# Substitutions in a minibinder against a bacterial monooxygenase

The target was a bacterial antibiotic biosynthesis monooxygenase, or possibly one domain of it.

Target sequence: MTVLVTAEVQGQTRQGYEGMFSALSDGLKQAPGFVLHTAHPIEGGWRIIEVWQSKAEADQFFAKQVAPHLPPGIHPKRSIQELHSLLRS

Starting minibinder, 93 residues: MASIEEKIKVNEEALEMVKRILKNPDSVSYDELWDLARKFQKISGNDDVVVKLYLFHRTVYPDDKPDLNEVEEYGEALIKALKESIEKLKKQQ

Backbone model:
């Protein structure tokens, strides 16, 4: 089931986000089930919004590629919601 | 570079914490398990178990209520992996 993954990363900075994006983008584009990644600043941190073809694939990528590269003291708040529909151009 | 003794110790700490969570999920906080996973990652040299720890953390502390069947399933698999890791490390001593 396609899912929406929202992560709010308090304490994350523009430089911190850009460093992680640079480190992860190739792996993300090749990850099984990956659909899209977006990000924008919020008060006190950064919000990431992604779409994945399944929760399991998103959680596997997070555990394998994202969590190990997070800066010390950053504890991401992730939510996952099933998507009823997805339309792309 | 961590010694074999340090690697065994962090595996034993993880094993104890996972067992505590399976007995009572409220006995360990989000931050306690997260910090242990970070310590394990730094010391253990066992990336497969590191991934299992981060997956277990997601299972125990979801944004909604945890599914206790998933917690037990992922926790038992992690216990097995940790015990195997400790056995292998002790053979290297």
């Amino acid at each position: 089931m396609t899912v929406l993954v929202t992560a709010e990363v308090q304490g994350q900075t523009r430089q911190g986000y850009e460093g992680m994006f640079s480190a992860l983008s190739d792996g993300l584009k090749q990850a099984p089930g990956f659909v899209l990644h977006t990000a924008h600043p919020i008060e006190g941190g950064w919000r990431i919004i992604e779409v994945w073809q399944s929760k399991a694939e998103a959680d596997q990528f997070f555990a394998k590629q994202v969590a190990p590269h997070l800066p010390p003291g950053i504890h991401p708040k992730r939510s996952i919601q099933e998507l009823h529909s997805l339309l792309r151009s | 570079m961590a010694s074999i003794e340090e690697k065994i110790k962090v595996n034993e700490e993880a094993l104890e914490m996972v067992k505590r969570i399976l007995k009572n999920p409220d006995s360990v906080s989000y931050d306690e398990l997260w910090d242990l996973a970070r310590k394990f990652q730094k010391i253990s040299g066992n990336d497969d178990v590191v991934v299992k720890l981060y997956l277990f953390h997601r299972t125990v502390y979801p944004d909604d209520k945890p599914d206790l069947n998933e917690v037990e399933e992922y926790g038992e698999a992690l216990i097995k992996a940790l015990k195997e890791s400790i056995e292998k490390l002790k053979k290297q001593q």

The site on the target comprised a helical stretch from Lys55 to Pro68, a loop carrying Leu70, His75 and Pro76, and strands bearing Thr6, Glu8 and Lys77 to Ile80. The binder faced it with helix 2, helix 3 and the loop after helix 3. All structures and binding outcomes here were computed, and none was tested by experiment.

## Step 1: R38L

The R38L variant was predicted to bind far less tightly than the starting design and was dropped. Arg38, in binder helix 2, had hydrogen-bonded to the backbone of target Ala67 and Leu70. A leucine side chain cannot donate such bonds, which may explain why the variant could not be placed reliably on the target.

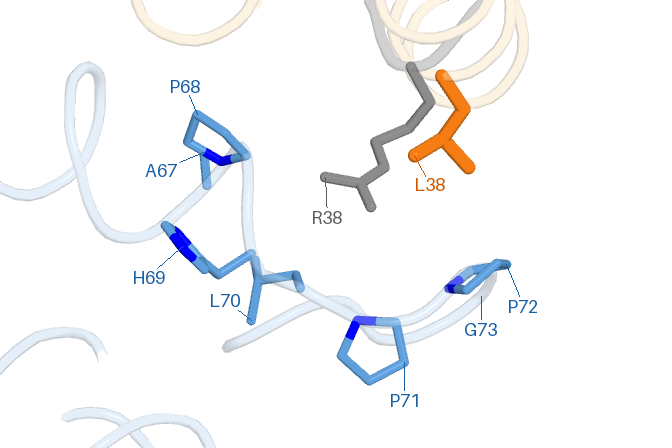
R38L, with the old side chain in gray, the new one in orange and target residues Ala67 to Gly73 in blue. Here and below, any dashes link polar atoms that lie close in one sampled model; only those that persist from model to model count as bonds in the text.

## Step 2: R38V

With R38V, the complex was expected to form far less readily than with the starting design. Again no dependable binding arrangement emerged. Two differently shaped hydrophobic residues had fared alike, suggesting that arginine's reach or hydrogen bonding mattered here, and the binder kept Arg38.

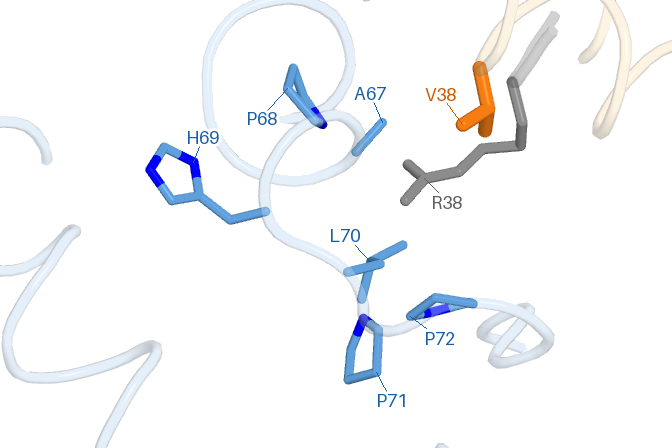
R38V beside target residues Ala67 to Pro72.

## Step 3: D63I/Y74E

As a variant of the starting design, D63I/Y74E was a far stronger predicted binder, and it became the best design so far. In the binder's loop, Asp63 had rested against target Ser79, whereas Ile63 lay across target Thr6, Glu8, Lys77 and Arg78. Even charged residues offer nonpolar carbon for packing, and isoleucine could plausibly use it without bringing a negative charge near Glu8.

Binder Gln41 also moved its hydrogen bond from the backbone of target Pro68 to that of Ala63. Position 74, in binder helix 4, had no lasting target contact before or after. Ile63 was thus the likelier contributor, but the two substitutions were not made separately.

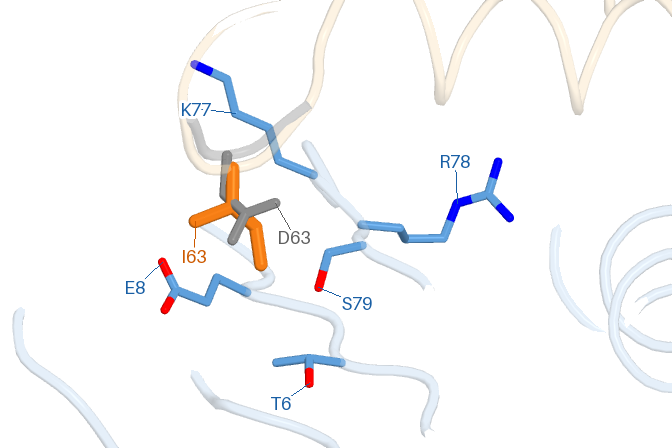
D63I, with the old binder overlaid on the new pose, near target Thr6, Glu8 and Lys77 to Ser79.

## Step 4: D31K/R58W

The D31K/R58W variant was computed to bind less tightly than the best design so far and was set aside. Asp31, in binder helix 2, had hydrogen-bonded to target His75, while Lys31 found no steady partner. Arg58, in binder helix 3, had formed a salt bridge with target Asp59 and packed against Arg78 and Ile80, and Trp58 kept only the Arg78 contact. Tryptophan removed a like charge near target Lys55 and Arg78, but any relief apparently did not cover the losses. Either substitution could have been responsible.

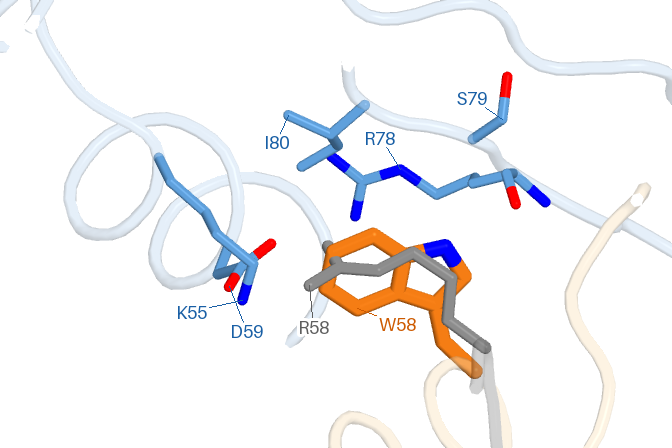
R58W among target Lys55, Asp59 and Arg78 to Ile80.

## Step 5: Y61V

After Y61V, the complex was predicted to form about as readily as before, so the substitution was not adopted. Tyr61, in the binder's loop, had only grazed target Lys77 and Arg78. Val61 packed against Lys77, and binder Ile63 gained a backbone hydrogen bond with target Arg78, but the added contacts brought no evident advantage.

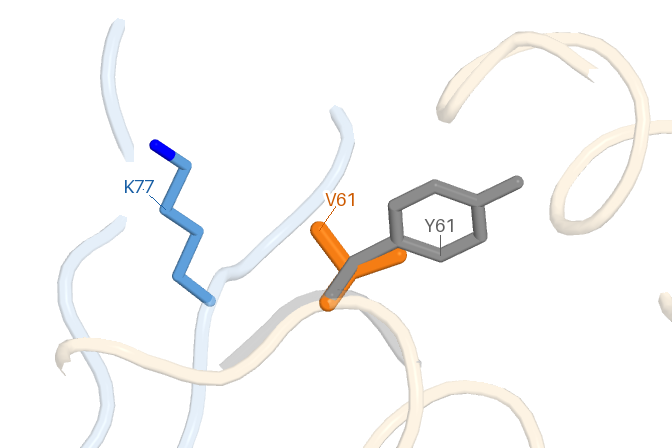
Y61V beside target Lys77.

## Step 6: P62N

P62N gave a weaker predicted binder than the best design so far and was not kept. Binder Pro62 had brushed target Lys77 and Arg78, whereas Asn62 hydrogen-bonded to the Arg78 backbone and lay against Ser79. These gains did not explain the outcome, a reminder that more contacts need not mean a better design.

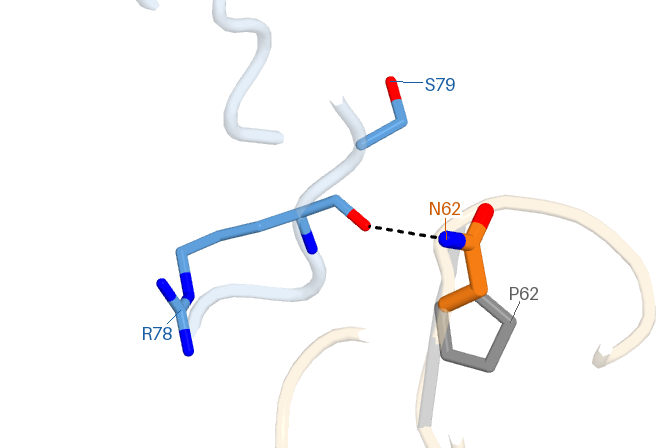
P62N beside target Arg78 and Ser79.

## Step 7: W34F/I63Q

The W34F/I63Q variant was modelled as binding far less tightly than the best design so far and was discarded. In binder helix 2, Phe34 touched the same target residues as Trp34: Phe62, Ala67 and Leu70. Binder Gln63 gained a hydrogen bond to the backbone of target Lys77 but lost isoleucine's packing against Thr6 and Arg78. The cost could have come from the smaller ring, the more polar loop residue or both.

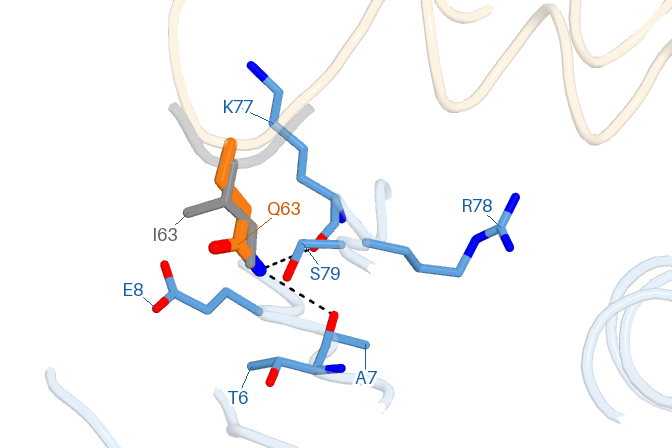
I63Q against target Thr6 to Glu8 and Lys77 to Ser79.

## Step 8: Y61L

With Y61L, the complex was expected to form far less readily, so the binder retained Tyr61. Leu61 only skimmed target Lys77. Farther off, binder Trp34 and Tyr54 both lost contact with target Phe62, and binder Gln41 lost its hydrogen bond, although other contacts appeared. The small local change did not account for so large an effect.

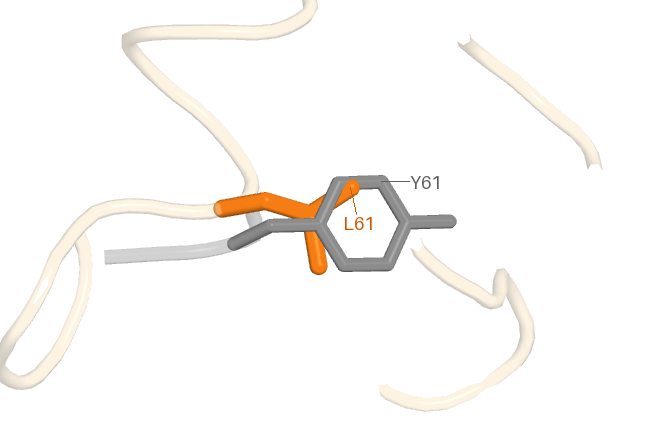
Y61L, with no target residue close enough to be drawn.

## Step 9: D31L

As a variant of the best design so far, D31L was a weaker predicted binder and was dropped. Binder Leu31 still leaned on target His75 but could not hydrogen-bond to it as aspartate had. A bulky nonpolar group may have been a poor neighbor for that polar ring.

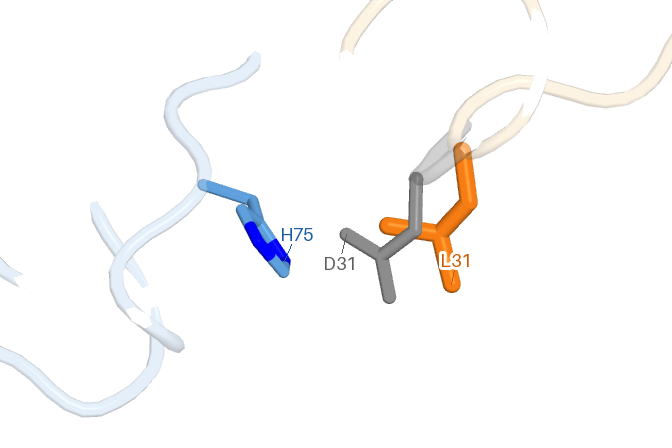
D31L beside target His75.

## Step 10: Y61Q

The Y61Q variant was predicted to bind about as tightly as the best design so far, which stayed unchanged. Like tyrosine, binder Gln61 made only glancing contact with target Lys77 and Arg78. With both valine and glutamine tolerated, the position did not seem to need an aromatic ring, and the leucine result remained unexplained.

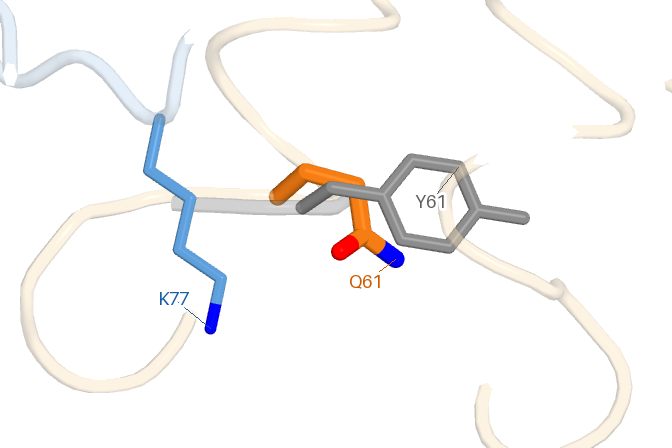
Y61Q beside target Lys77.

## Step 11: Q41Y

When the binder carried Q41Y, its complex was computed to form less readily, and the substitution was rejected. Gln41, in binder helix 2, had hydrogen-bonded to the backbone of target Ala63, while Tyr41 rested on target Pro68. Binder Tyr54 also lost contacts with target Phe62 and Arg78, so the larger ring may have disturbed the neighboring fit.

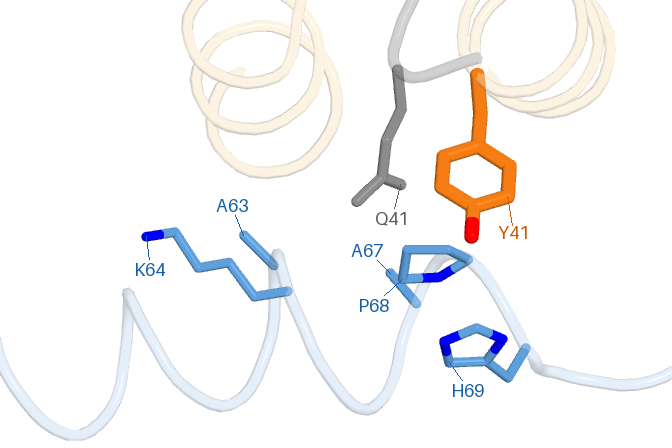
Q41Y near target Ala63, Lys64 and Ala67 to His69.

## Step 12: D31G

D31G was predicted to be about as effective a binder as the best design so far and was not carried forward. Binder Gly31 gave up both the hydrogen bond and the packing with target His75. That bond therefore looked dispensable, and the cost in step 9 more likely came from adding leucine than from removing aspartate.

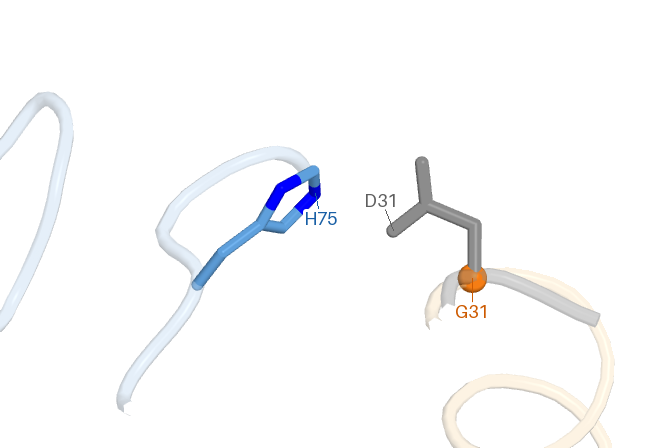
D31G beside target His75.

## Step 13: I63E

The I63E variant was expected to bind far less tightly than the best design so far, so isoleucine stayed. Binder Glu63 left the patch formed by target Thr6, Glu8, Lys77 and Arg78, instead touching Ser79 and hydrogen-bonding to the Ile80 backbone. Binder Tyr30 also lost its packing against target His75 and Pro76. Lost nonpolar contact and repulsion from target Glu8 were plausible causes, consistent with steps 3 and 7.

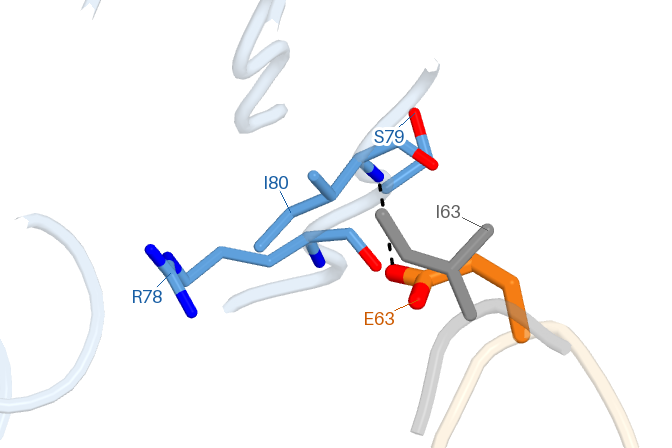
I63E, with the old binder overlaid on the new pose, near target Arg78, Ser79 and Ile80.

## Step 14: V50T

With V50T, the complex was predicted to form more readily, and this variant became the best design so far. Neither valine nor threonine at this position in binder helix 3 made sustained contact with the target. Elsewhere, binder Arg38 gained hydrogen bonds to the backbone of target Ala67 and Pro68, while binder Trp34 and Tyr54 withdrew from target Phe62. Any benefit of replacing a methyl group with a hydroxyl was presumably indirect. Similar shifts had accompanied Y61L, so the contacts did not settle the cause.

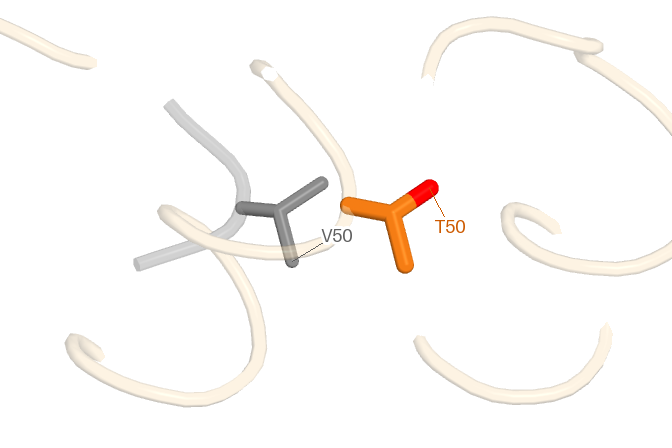
V50T, with no target residue close enough to be drawn.

## Step 15: V51I

Relative to the new best design, V51I was a weaker predicted binder and was not kept. Val51, in binder helix 3, had packed against target Ala63 and Lys64, but Ile51 only brushed Asp59, Gln60 and Ala63. The extra carbon may have fitted poorly between the two helices, and a new salt bridge from binder Asp47 to target Lys64 evidently did not compensate.

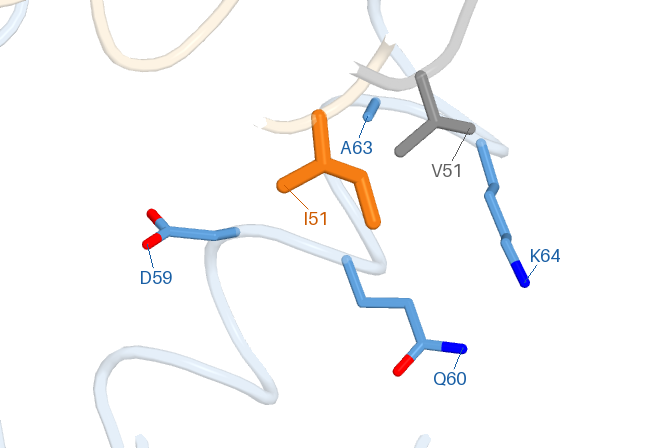
V51I facing target Asp59, Gln60, Ala63 and Lys64.

## Step 16: Q41G

The Q41G variant was computed to bind far less tightly than the best design so far and was discarded. Binder Gln41 had by then been resting on target Pro68, a contact that glycine lost. The backbone hydrogen bond between binder Ile63 and target Arg78 also disappeared. Glycine may have both left a gap and loosened helix 2.

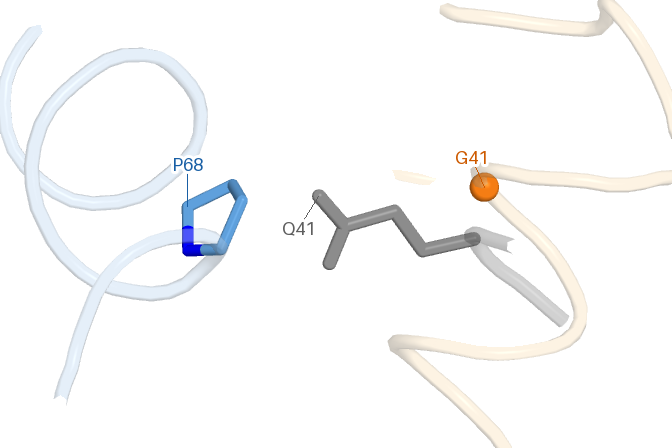
Q41G beside target Pro68.

## Step 17: L33F

After L33F, the complex was expected to form about as readily as before, and the binder kept Leu33. Neither residue at this helix 2 position engaged the target steadily, and no other contacts changed, which fitted the neutral outcome.

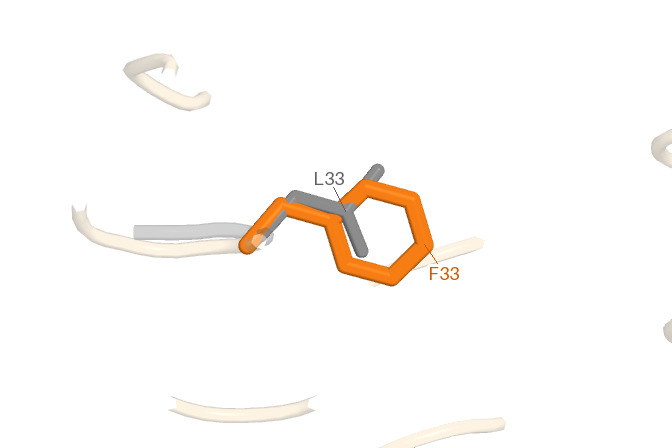
L33F, with no target residue close enough to be drawn.

## Step 18: L55A

L55A gave a stronger predicted binder and became the best design so far. Leu55, in binder helix 3, had packed against target Asp59 and Ala63, whereas Ala55 scarcely reached Asp59. Binder Trp34 gained contact with target Phe62 and Pro76, and binder Gln41 traded its contact with target Pro68 for a hydrogen bond to the Ala63 backbone. Binder Arg38 lost its bonds to target Ala67 and Pro68. A small, helix-favoring residue may have let the surrounding side chains settle more comfortably.

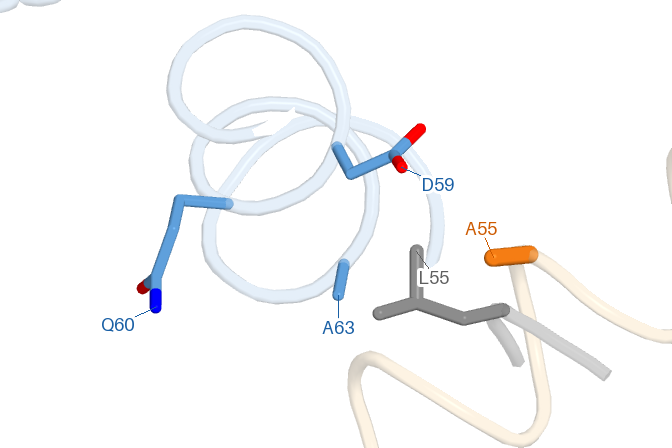
L55A facing target Asp59, Gln60 and Ala63.

## Step 19: P62Q

The P62Q variant was predicted to bind about as tightly as the best design so far and was not adopted. Binder Gln62 lightly touched target Lys77, Arg78 and Ser79, remaining nearly as peripheral as proline. Since glutamine was tolerated, loss of proline's rigidity alone was unlikely to explain step 6.

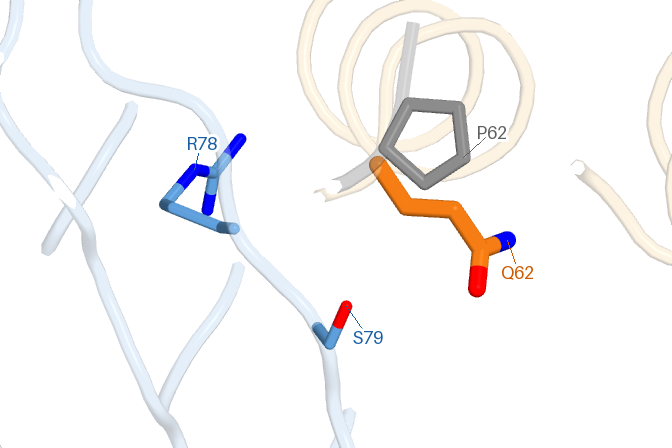
P62Q beside target Arg78 and Ser79.

## What this target wants from a binder

The best design overall came from step 18. It carried V50T/L55A/D63I/Y74E and was predicted to bind far more tightly than the start.

Final sequence: MASIEEKIKVNEEALEMVKRILKNPDSVSYDELWDLARKFQKISGNDDVTVKLYAFHRTVYPIDKPDLNEVEEEGEALIKALKESIEKLKKQQ

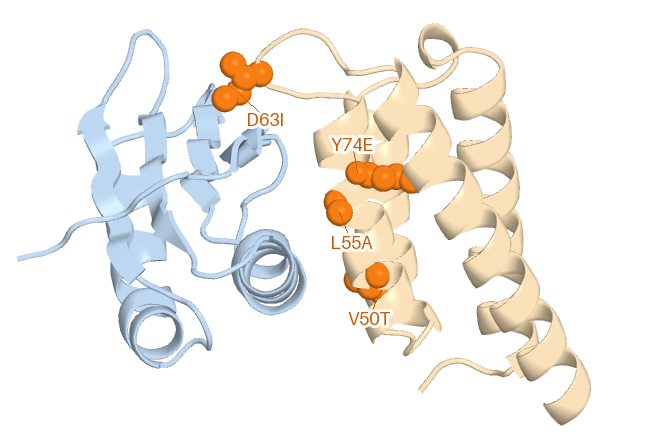
The final complex, with the target in pale blue, the binder in pale orange and side chains that differ from the start as orange spheres.

The predictions favored a hydrophobic isoleucine at binder position 63, lying across the target's strands, and an aromatic set of binder Tyr30, Trp34 and Tyr54 against the target's loop and helix. Binder Arg58 supplied a salt bridge to target Asp59, although neither it nor those aromatic residues was varied alone. Along the target's helix, the predictions preferred glutamine at binder position 41 and compact side chains on helix 3: valine at 51, alanine at 55 and, away from direct contact, threonine at 50. Arginine was strongly favored at 38 in the starting design, though it was not among the final contacts.

The predictions argued against glutamate at binder position 63, leucine or valine at 38, glycine or tyrosine at 41, and extra bulk at 51 or 55. Positions 31, 33, 61 and 62 each accepted some change without gain, but leucine at 31 or 61 and asparagine at 62 were disfavored.